# Reshaping a minibinder against YoeB

YoeB is a bacterial endoribonuclease, the toxin of a toxin–antitoxin pair. The site on it comprised an exposed strand, the neighbouring sheet and adjoining helices, where lysines surrounded a hydrophobic patch. All structures and outcomes here were computed, and none was measured in the laboratory.

Target sequence: MGYKLKFSKYALKDAKRLEECGLDKKAKEILKILKENPYQNPPPYEKLKGNLRGKLSRRINIQHRIIYEVLDEEKIVKIYRMWTHYK

Starting binder, 85 residues: MTEELLKEAKEEAISIVKTMASEEPERKGELDEILEELEGSDFSYDDEDGEVWVEFPEGNIEAAFNNIMPTVLVNVHEEVEEKLQ

Folding the sequences together gives this model.
């Protein structure tokens, strides 16, 4: 069972930044998981709250995470951001 | 017409990379792979968030991280979003 990944322009900008700082390999590992099963556990993911309700988060490292949304019926994962979270 | 703007944006991205390939023959192999990815990519516009989204062919994650693909795509996505706002 597979999912299609769709990237926003913000996620594409984030991907370039991750490549420049050497985090692209880890990010790709997570994206491969999302293609196969965005709900796979382990590794764990977080359900976001508030204005990000309905989106999920997986850590690239302690500071960076991938923010995504799963459209289960369409089998689509929308990749919103792949960058730092503290702000 | 949203579909025409998306088609034009995709053609513009392809044209940019073709020009790079003609100007940088040492990179032609790399740029030809990028062209194949662009030609097979699906661009869509989501009215709810007002953003353009891209899906790479065969779910190719590597395309999102090469040093050319994101730069070219961001520019054309911004143009489409500006025209549709």
């Amino acid at each position: 069972m597979g999912y299609k990944l769709k990237f926003s322009k913000y996620a594409l900008k984030d991907a370039k930044r991750l490549e420049e700082c050497g985090l692209d390999k880890k990010a790709k590992e997570i994206l491969k998981i999302l293609k196969e099963n965005p709900y796979q556990n382990p590794p764990p993911y977080e359900k976001l709250k508030g204005n990000l309700r309905g989106k999920l988060s997986r850590r690239i490292n302690i500071q960076h995470r991938i923010i995504y949304e799963v459209l289960d019926e369409e089998k689509i994962v929308k990749i919103y951001r792949m960058w730092t979270h503290y702000k | 017409m949203t579909e025409e703007l998306l088609k034009e944006a995709k053609e513009e991205a392809i044209s940019i990379v073709k020009t790079m390939a003609s100007e940088e023959p040492e990179r032609k192999g790399e740029l030809d792979e990028i062209l194949e990815e662009l030609e097979g990519s699906d661009f869509s516009y989501d009215d709810e968030d007002g953003e353009v989204w891209v899906e790479f062919p065969e779910g190719n994650i590597e395309a999102a991280f090469n040093n050319i693909m994101p730069t070219v795509l961001v520019n054309v996505h911004e143009e489409v979003e500006e025209k549709l706002q």

The binder's second strand paired with the target backbone at F7, its third helix lay against target K28 and L31, and its fourth covered target K9, L12 and K13. Below, changed residues belong to the binder, and the residues they touch belong to the target.

## Variant 1

E62R and A64L altered the third helix, where E62 formed a salt bridge with target K28 and A64 touched F7. With both changes, predicted binding was much poorer. L64 still reached F7, but R62 hardly met K28. Placing a positive charge beside that lysine probably contributed.

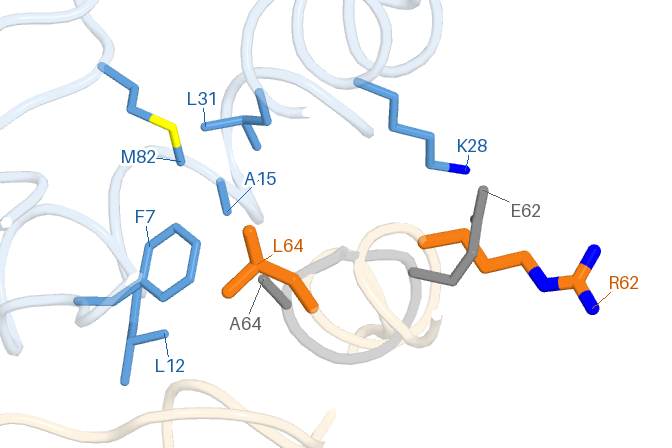
E62R and A64L near target F7, K28 and L31, with old side chains gray, new ones orange and target residues blue. In every panel, a dashed line is a polar contact in that particular model; the text follows the consensus of the predictions, so the two can differ.

## Variant 2

D46K, V52I, F56Y and I61Y came together. D46 paired with target K78, V52 grazed the strand, F56 touched F7 and L12, and I61 nestled among L5, K28, L31, K32 and K35. This binder was a far weaker predicted hit than the starting design. Y56 lost L12, while Y61 added F7. K46 sat near K6 and both salt bridges to K78 vanished, suggesting an electrostatic penalty.

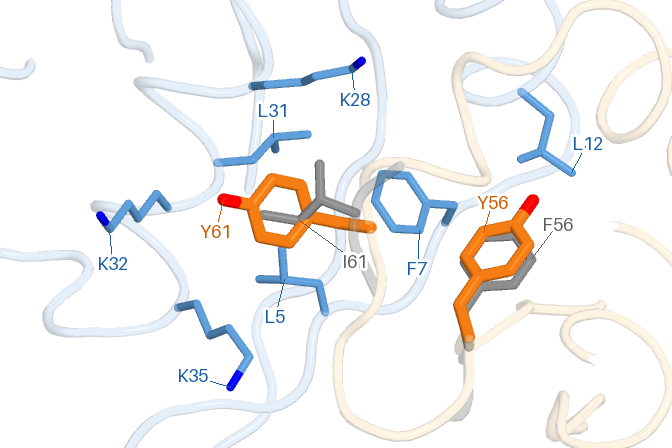
I61Y and F56Y beside target L5, F7, L12 and L31.

## Variant 3

F65L shrank a ring lying against target A15, L18, D24, A27, K28, L31 and M82, and E81D shortened an acid paired with K9. The pair left a much weaker binder in the prediction. D81 kept the salt bridge, but L65 reached only A15, K28 and L31, perhaps underfilling the pocket.

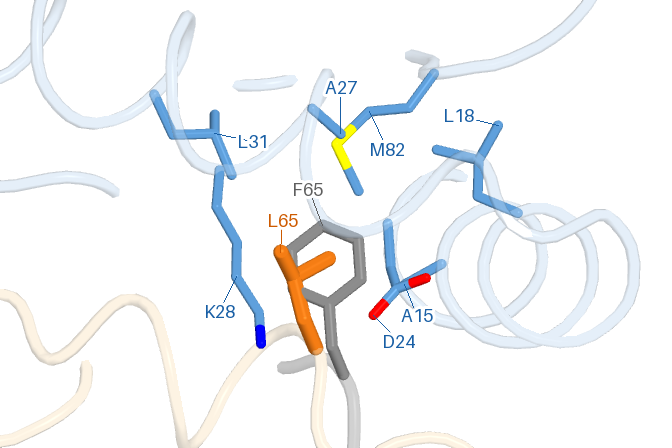
F65L among target A15, L18, K28, L31 and M82.

## Variant 4

E62H and E78S replaced acids that formed salt bridges with target K28 and K13, respectively; E78 also touched K9. In their presence, predicted binding appeared enhanced, and this became the best design so far. H62 hydrogen-bonded to K28 and S78 to K9, while binder P70 gained K16. Neutral polar partners apparently sufficed for these exposed lysines, though neither change was tested alone.

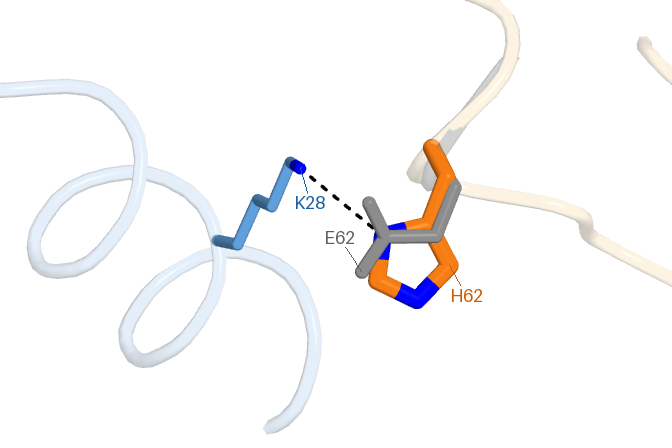
E62H beside target K28.

## Variant 5

F56W and L73F enlarged residues that both touched target L12, with F56 also contacting F7. One would expect this variant to bind much more weakly than the best design so far. F73 spread onto S8 and K9, but W56 lost L12, and binder T71 lost its hydrogen bond to K16. The bulkier rings may have disturbed the fit.

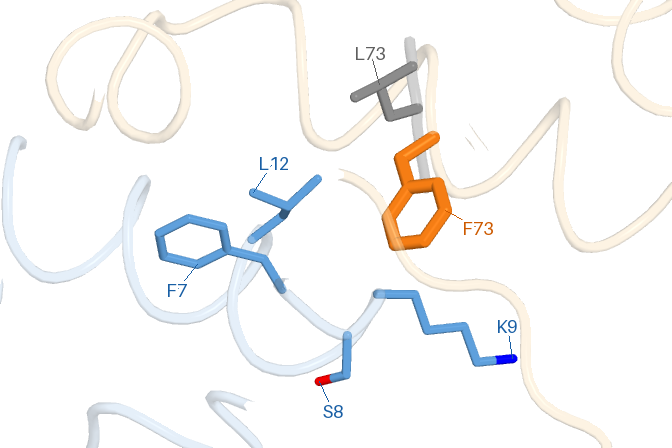
L73F near target F7, S8, K9 and L12.

## Variant 6

E55R, A64P, N67G and E81D changed residues that respectively touched target K4, touched F7, skimmed K16 and E19, and paired with K9. Binding was predicted to be far poorer. The binder shifted, and of the four only D81 held a steady contact, without its salt bridge. Proline may have distorted the third helix.

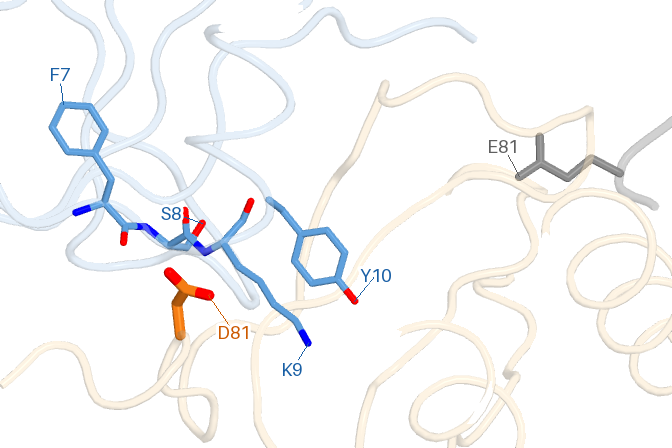
E81D near target S8, K9 and Y10, with the earlier binder superposed on the new pose.

## Variant 7

W53F, E55M, F56L and N67W were combined. W53 spanned target K6, F7, S8, K78, I79 and Y80; E55 touched K4, F56 touched F7 and L12, and N67 only brushed the surface. The result was a much weaker computed hit. F53 lost just I79, M55 added K6 and I76, and W67 contributed little. L56 lost L12, and binder V54 lost its packing on F7 and L12, so the hydrophobic centre may have loosened.

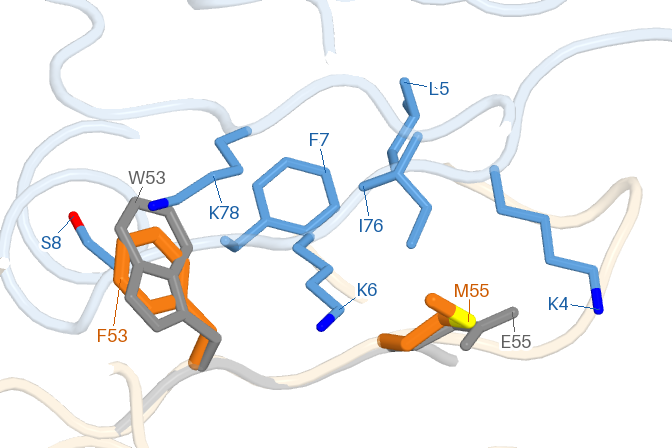
W53F and E55M along target K4, K6, F7, I76 and K78.

## Variant 8

E58K, F65M, P70Q and E81D altered a residue grazing target K35, the pocket-filling ring, a proline against L12 and K16, and the acid paired with K9. They left a weaker predicted binder. K58's backbone bonded to K35, Q70 added A15, and D81 kept its salt bridge. M65 missed L18, A27 and M82, again suggesting incomplete filling.

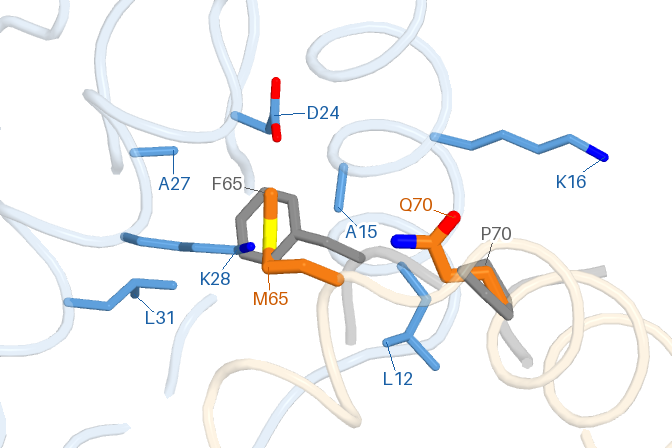
F65M and P70Q near target L12, A15, K16 and L31.

## Variant 9

F65L returned with T71I, replacing the ring in the target pocket and a threonine hydrogen-bonded to K16. Modelled binding appeared diminished. L65 retained more of the pocket this time but missed L18 and D24, and I71 merely rested against K16. Either lost interaction could have mattered.

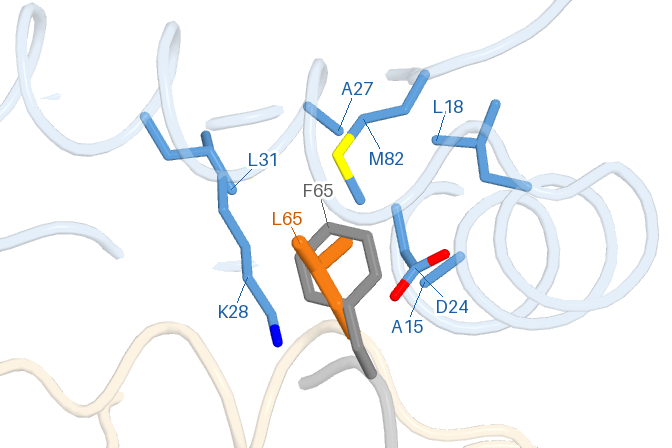
F65L among target A15, L18, D24, L31 and M82.

## Variant 10

F65K and N67Q changed the same pocket residue and a loop residue that scarcely reached the target. One would expect this variant to bind far more weakly. Q67 touched K16, but K65 abandoned the pocket, keeping only a backbone hydrogen bond to E19. Burying a charge in that largely hydrophobic hollow was presumably too costly.

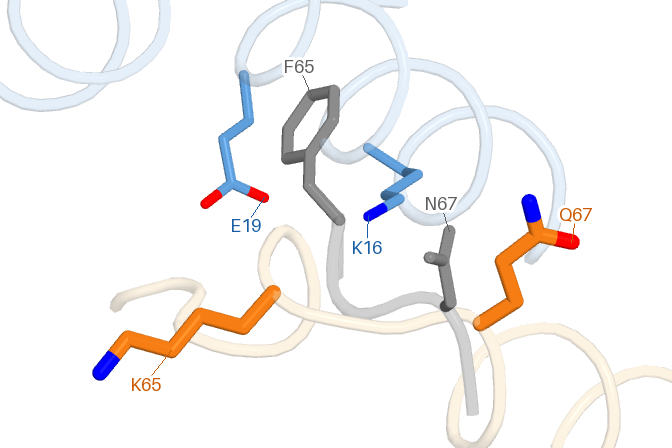
F65K and N67Q near target K16 and E19, with the earlier binder superposed on the new pose.

## Variant 11

S44D replaced a serine hydrogen-bonded to target K6, and V54Y a valine that paired with F7's backbone and touched F7 and L12. With these changes, predicted binding was much poorer, and no reliable binding arrangement emerged. Tyrosine may have been too large at the strand junction, but there were no dependable contacts to check.

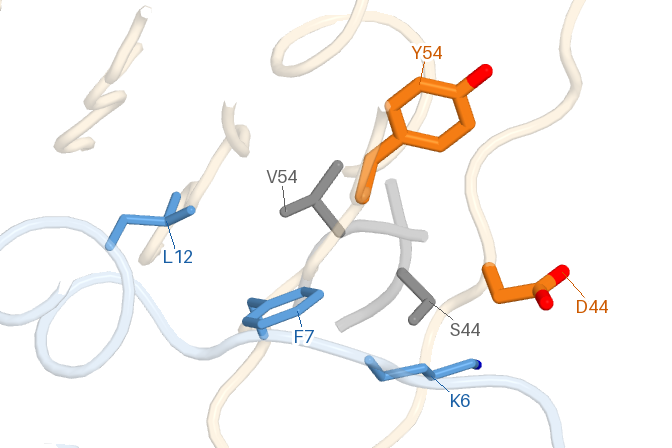
V54Y and S44D near target K6, F7 and L12, superposed on the earlier design's pose.

## Variant 12

G59D added a side chain where the backbone hydrogen-bonded to target K35, and S78E restored the original acid in place of a serine bonded to K9. This was a far weaker predicted hit. D59 only grazed K35, E78 found no steady partner, and binder I61 lost K35. Nearby lysines evidently did not guarantee salt bridges.

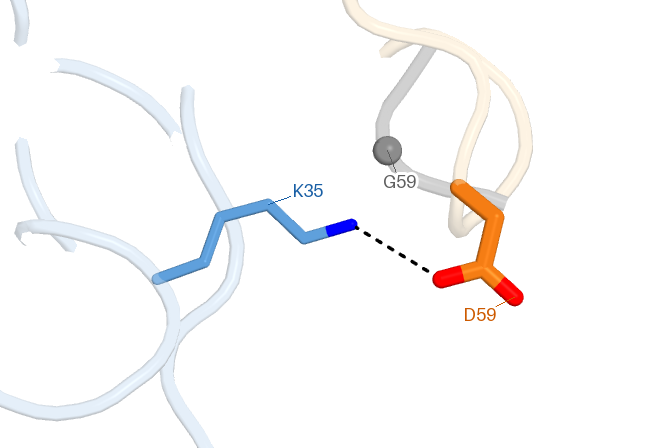
G59D beside target K35, with the earlier binder superposed on the new pose.

## Variant 13

E55I and G59E replaced the acid touching target K4 and the glycine bonded to K35. They left a much weaker binder in the model. I55 touched K6 instead, while E59 made no lasting contact. As with aspartate, an acid at 59 may have unsettled the loop.

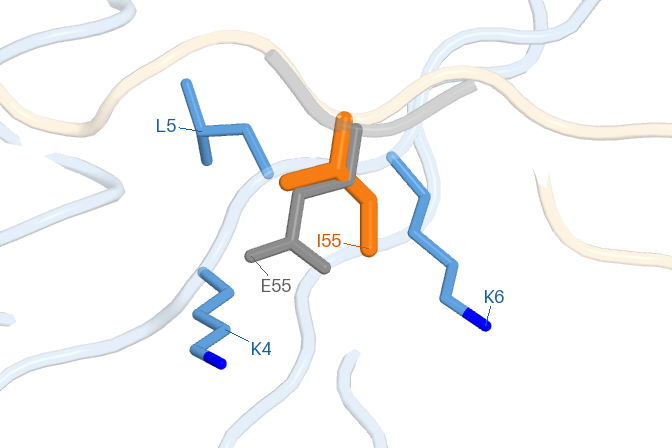
E55I beside target K4, L5 and K6.

## Variant 14

D49E, V54T, H77Y and E81A were combined. D49 and E81 formed salt bridges with target K78 and K9, V54 lay against F7 and L12, and H77 currently had no steady partner. Predicted binding appeared greatly diminished. E49 bonded to Y80, Y77 barely reached the target, and T54 kept only the backbone pairing. Losing both salt bridges and valine's hydrophobic packing plausibly added up.

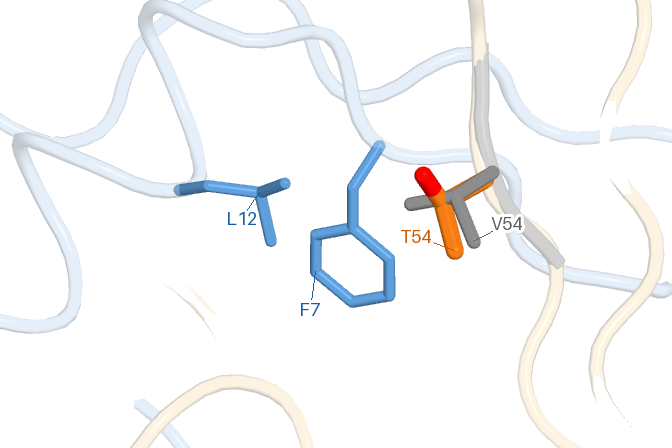
V54T beside target F7 and L12.

## Variant 15

E55Y, F56H, I61V and V74Q altered contacts with target K4, the F7–L12 patch, the L5–L31 groove, and K9 and K13, respectively. One would expect far weaker binding from this variant. The model found no convincing placement, perhaps because three hydrophobic residues became smaller or more polar at once.

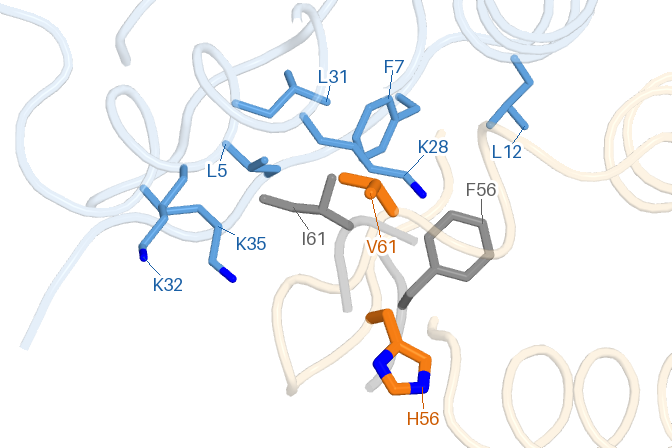
I61V and F56H near target L5, F7, L12 and L31.

## Variant 16

G59M and L73E replaced the glycine bonded to target K35 and a leucine resting on L12. Binding was predicted to be much poorer, again without a trustworthy pose. A charge against L12 was a plausible cause, though methionine's part remained unknown.

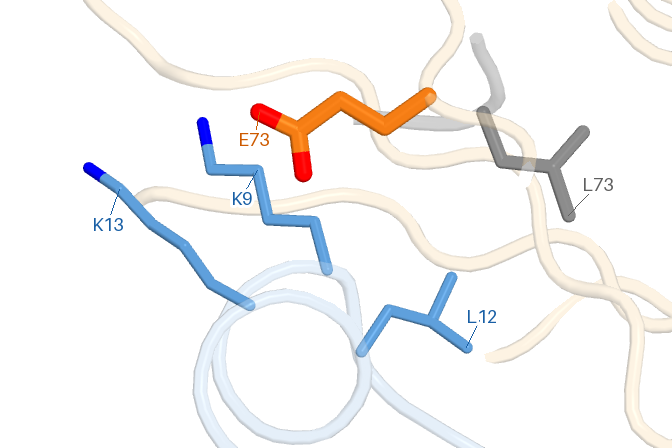
L73E near target K9, L12 and K13, superposed on the earlier design's pose.

## Variant 17

G59N and H77F changed that same glycine at target K35 and a histidine with no steady contact. This binder was a stronger predicted hit and became the best design so far. N59 kept the backbone bond to K35, touched K4 and hydrogen-bonded to the backbone of Y3 and L5. F77 lay against K9, and binder E55 gained a salt bridge with K4. An amide both donates and accepts hydrogen bonds, which may explain why it fitted where the acids and methionine had not, although F77 could share the credit.

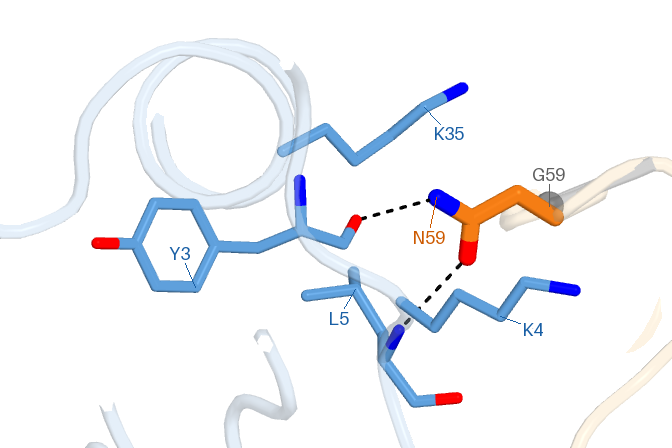
G59N among target Y3, K4, L5 and K35.

## Variant 18

E51L, W53F, N67E and N75D came next. E51 touched target Y10, W53 spanned the sheet from K6 to Y80, N67 grazed K16, and N75 had no steady contact. Together they left a stronger predicted binder, now the best design so far. L51 lay against both Y10 and Y80, F53 lost only I79, E67 touched K16, and D75 remained uninvolved. Binder D49 gained Y80, though it also neared the like-charged target E69. Leucine probably suited the tyrosines better than glutamate; W53F, also present in variant 7, could not be credited alone.

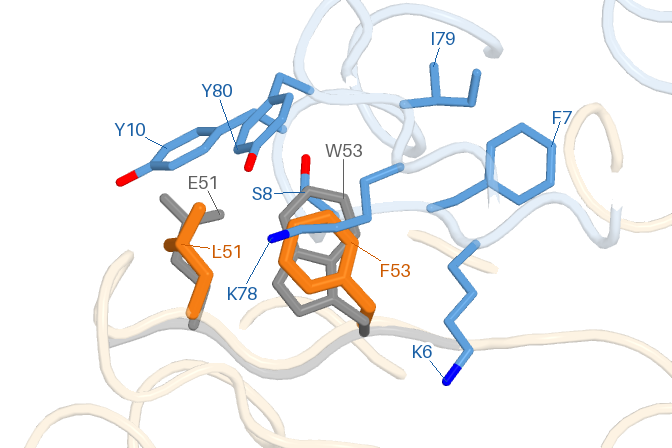
W53F and E51L near target F7, Y10, K78 and Y80.

## Variant 19

S44W and F56M replaced the serine bonded to target K6 and the ring against F7 and L12. In their presence, predicted binding appeared essentially unaffected, and they were not kept. W44 lay against K6, L71 and K78, while M56 barely reached L12. New packing at one position may have offset the loss at the other.

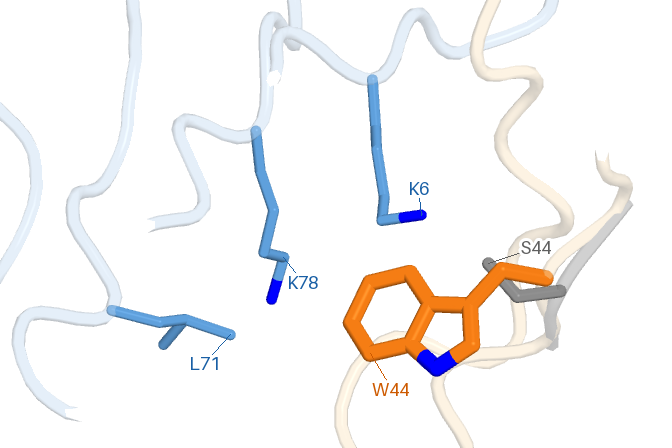
S44W beside target K6, L71 and K78.

## What the target wants

Variant 18 was the overall best, carrying E62H, E78S, G59N, H77F, E51L, W53F, N67E and N75D. Its interface was modelled confidently, and its predicted binding was far better than the starting design's.

Final sequence: MTEELLKEAKEEAISIVKTMASEEPERKGELDEILEELEGSDFSYDDEDGLVFVEFPENNIHAAFNEIMPTVLVDVFSEVEEKLQ

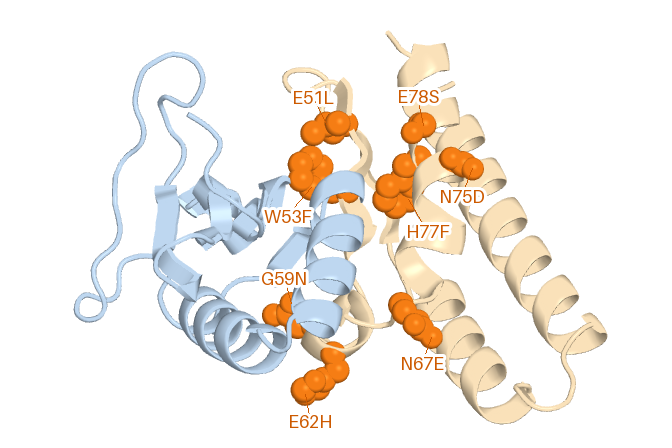
The final complex, with the target pale blue, the binder pale orange and side chains differing from the start as orange spheres.

The predictions favored a strand paired with target F7 and surrounded by fitted hydrophobic residues: binder V54, F56 and A64 at F7, I61 at L5 and L31, and L73 at L12. Phenylalanine at binder 65 suited the pocket around target A15 and L31, as every variant replacing it fared worse. The sheet accommodated an aromatic at binder 53 and leucine at 51.

Around the rim, they favored binder N59 against the target backbone, neutral H62 and S78 at target K28 and K9, and F77 along K9. Acids stayed at binder 46 and 49 for target K78, at 55 for K4, and at 81 for K9.

Because changes always came in groups, these preferences remain inferences. The predictions argued against positive charges facing the lysines, charges in the hydrophobic patches, acids at binder 59, and bulky or polar replacements for binder V54.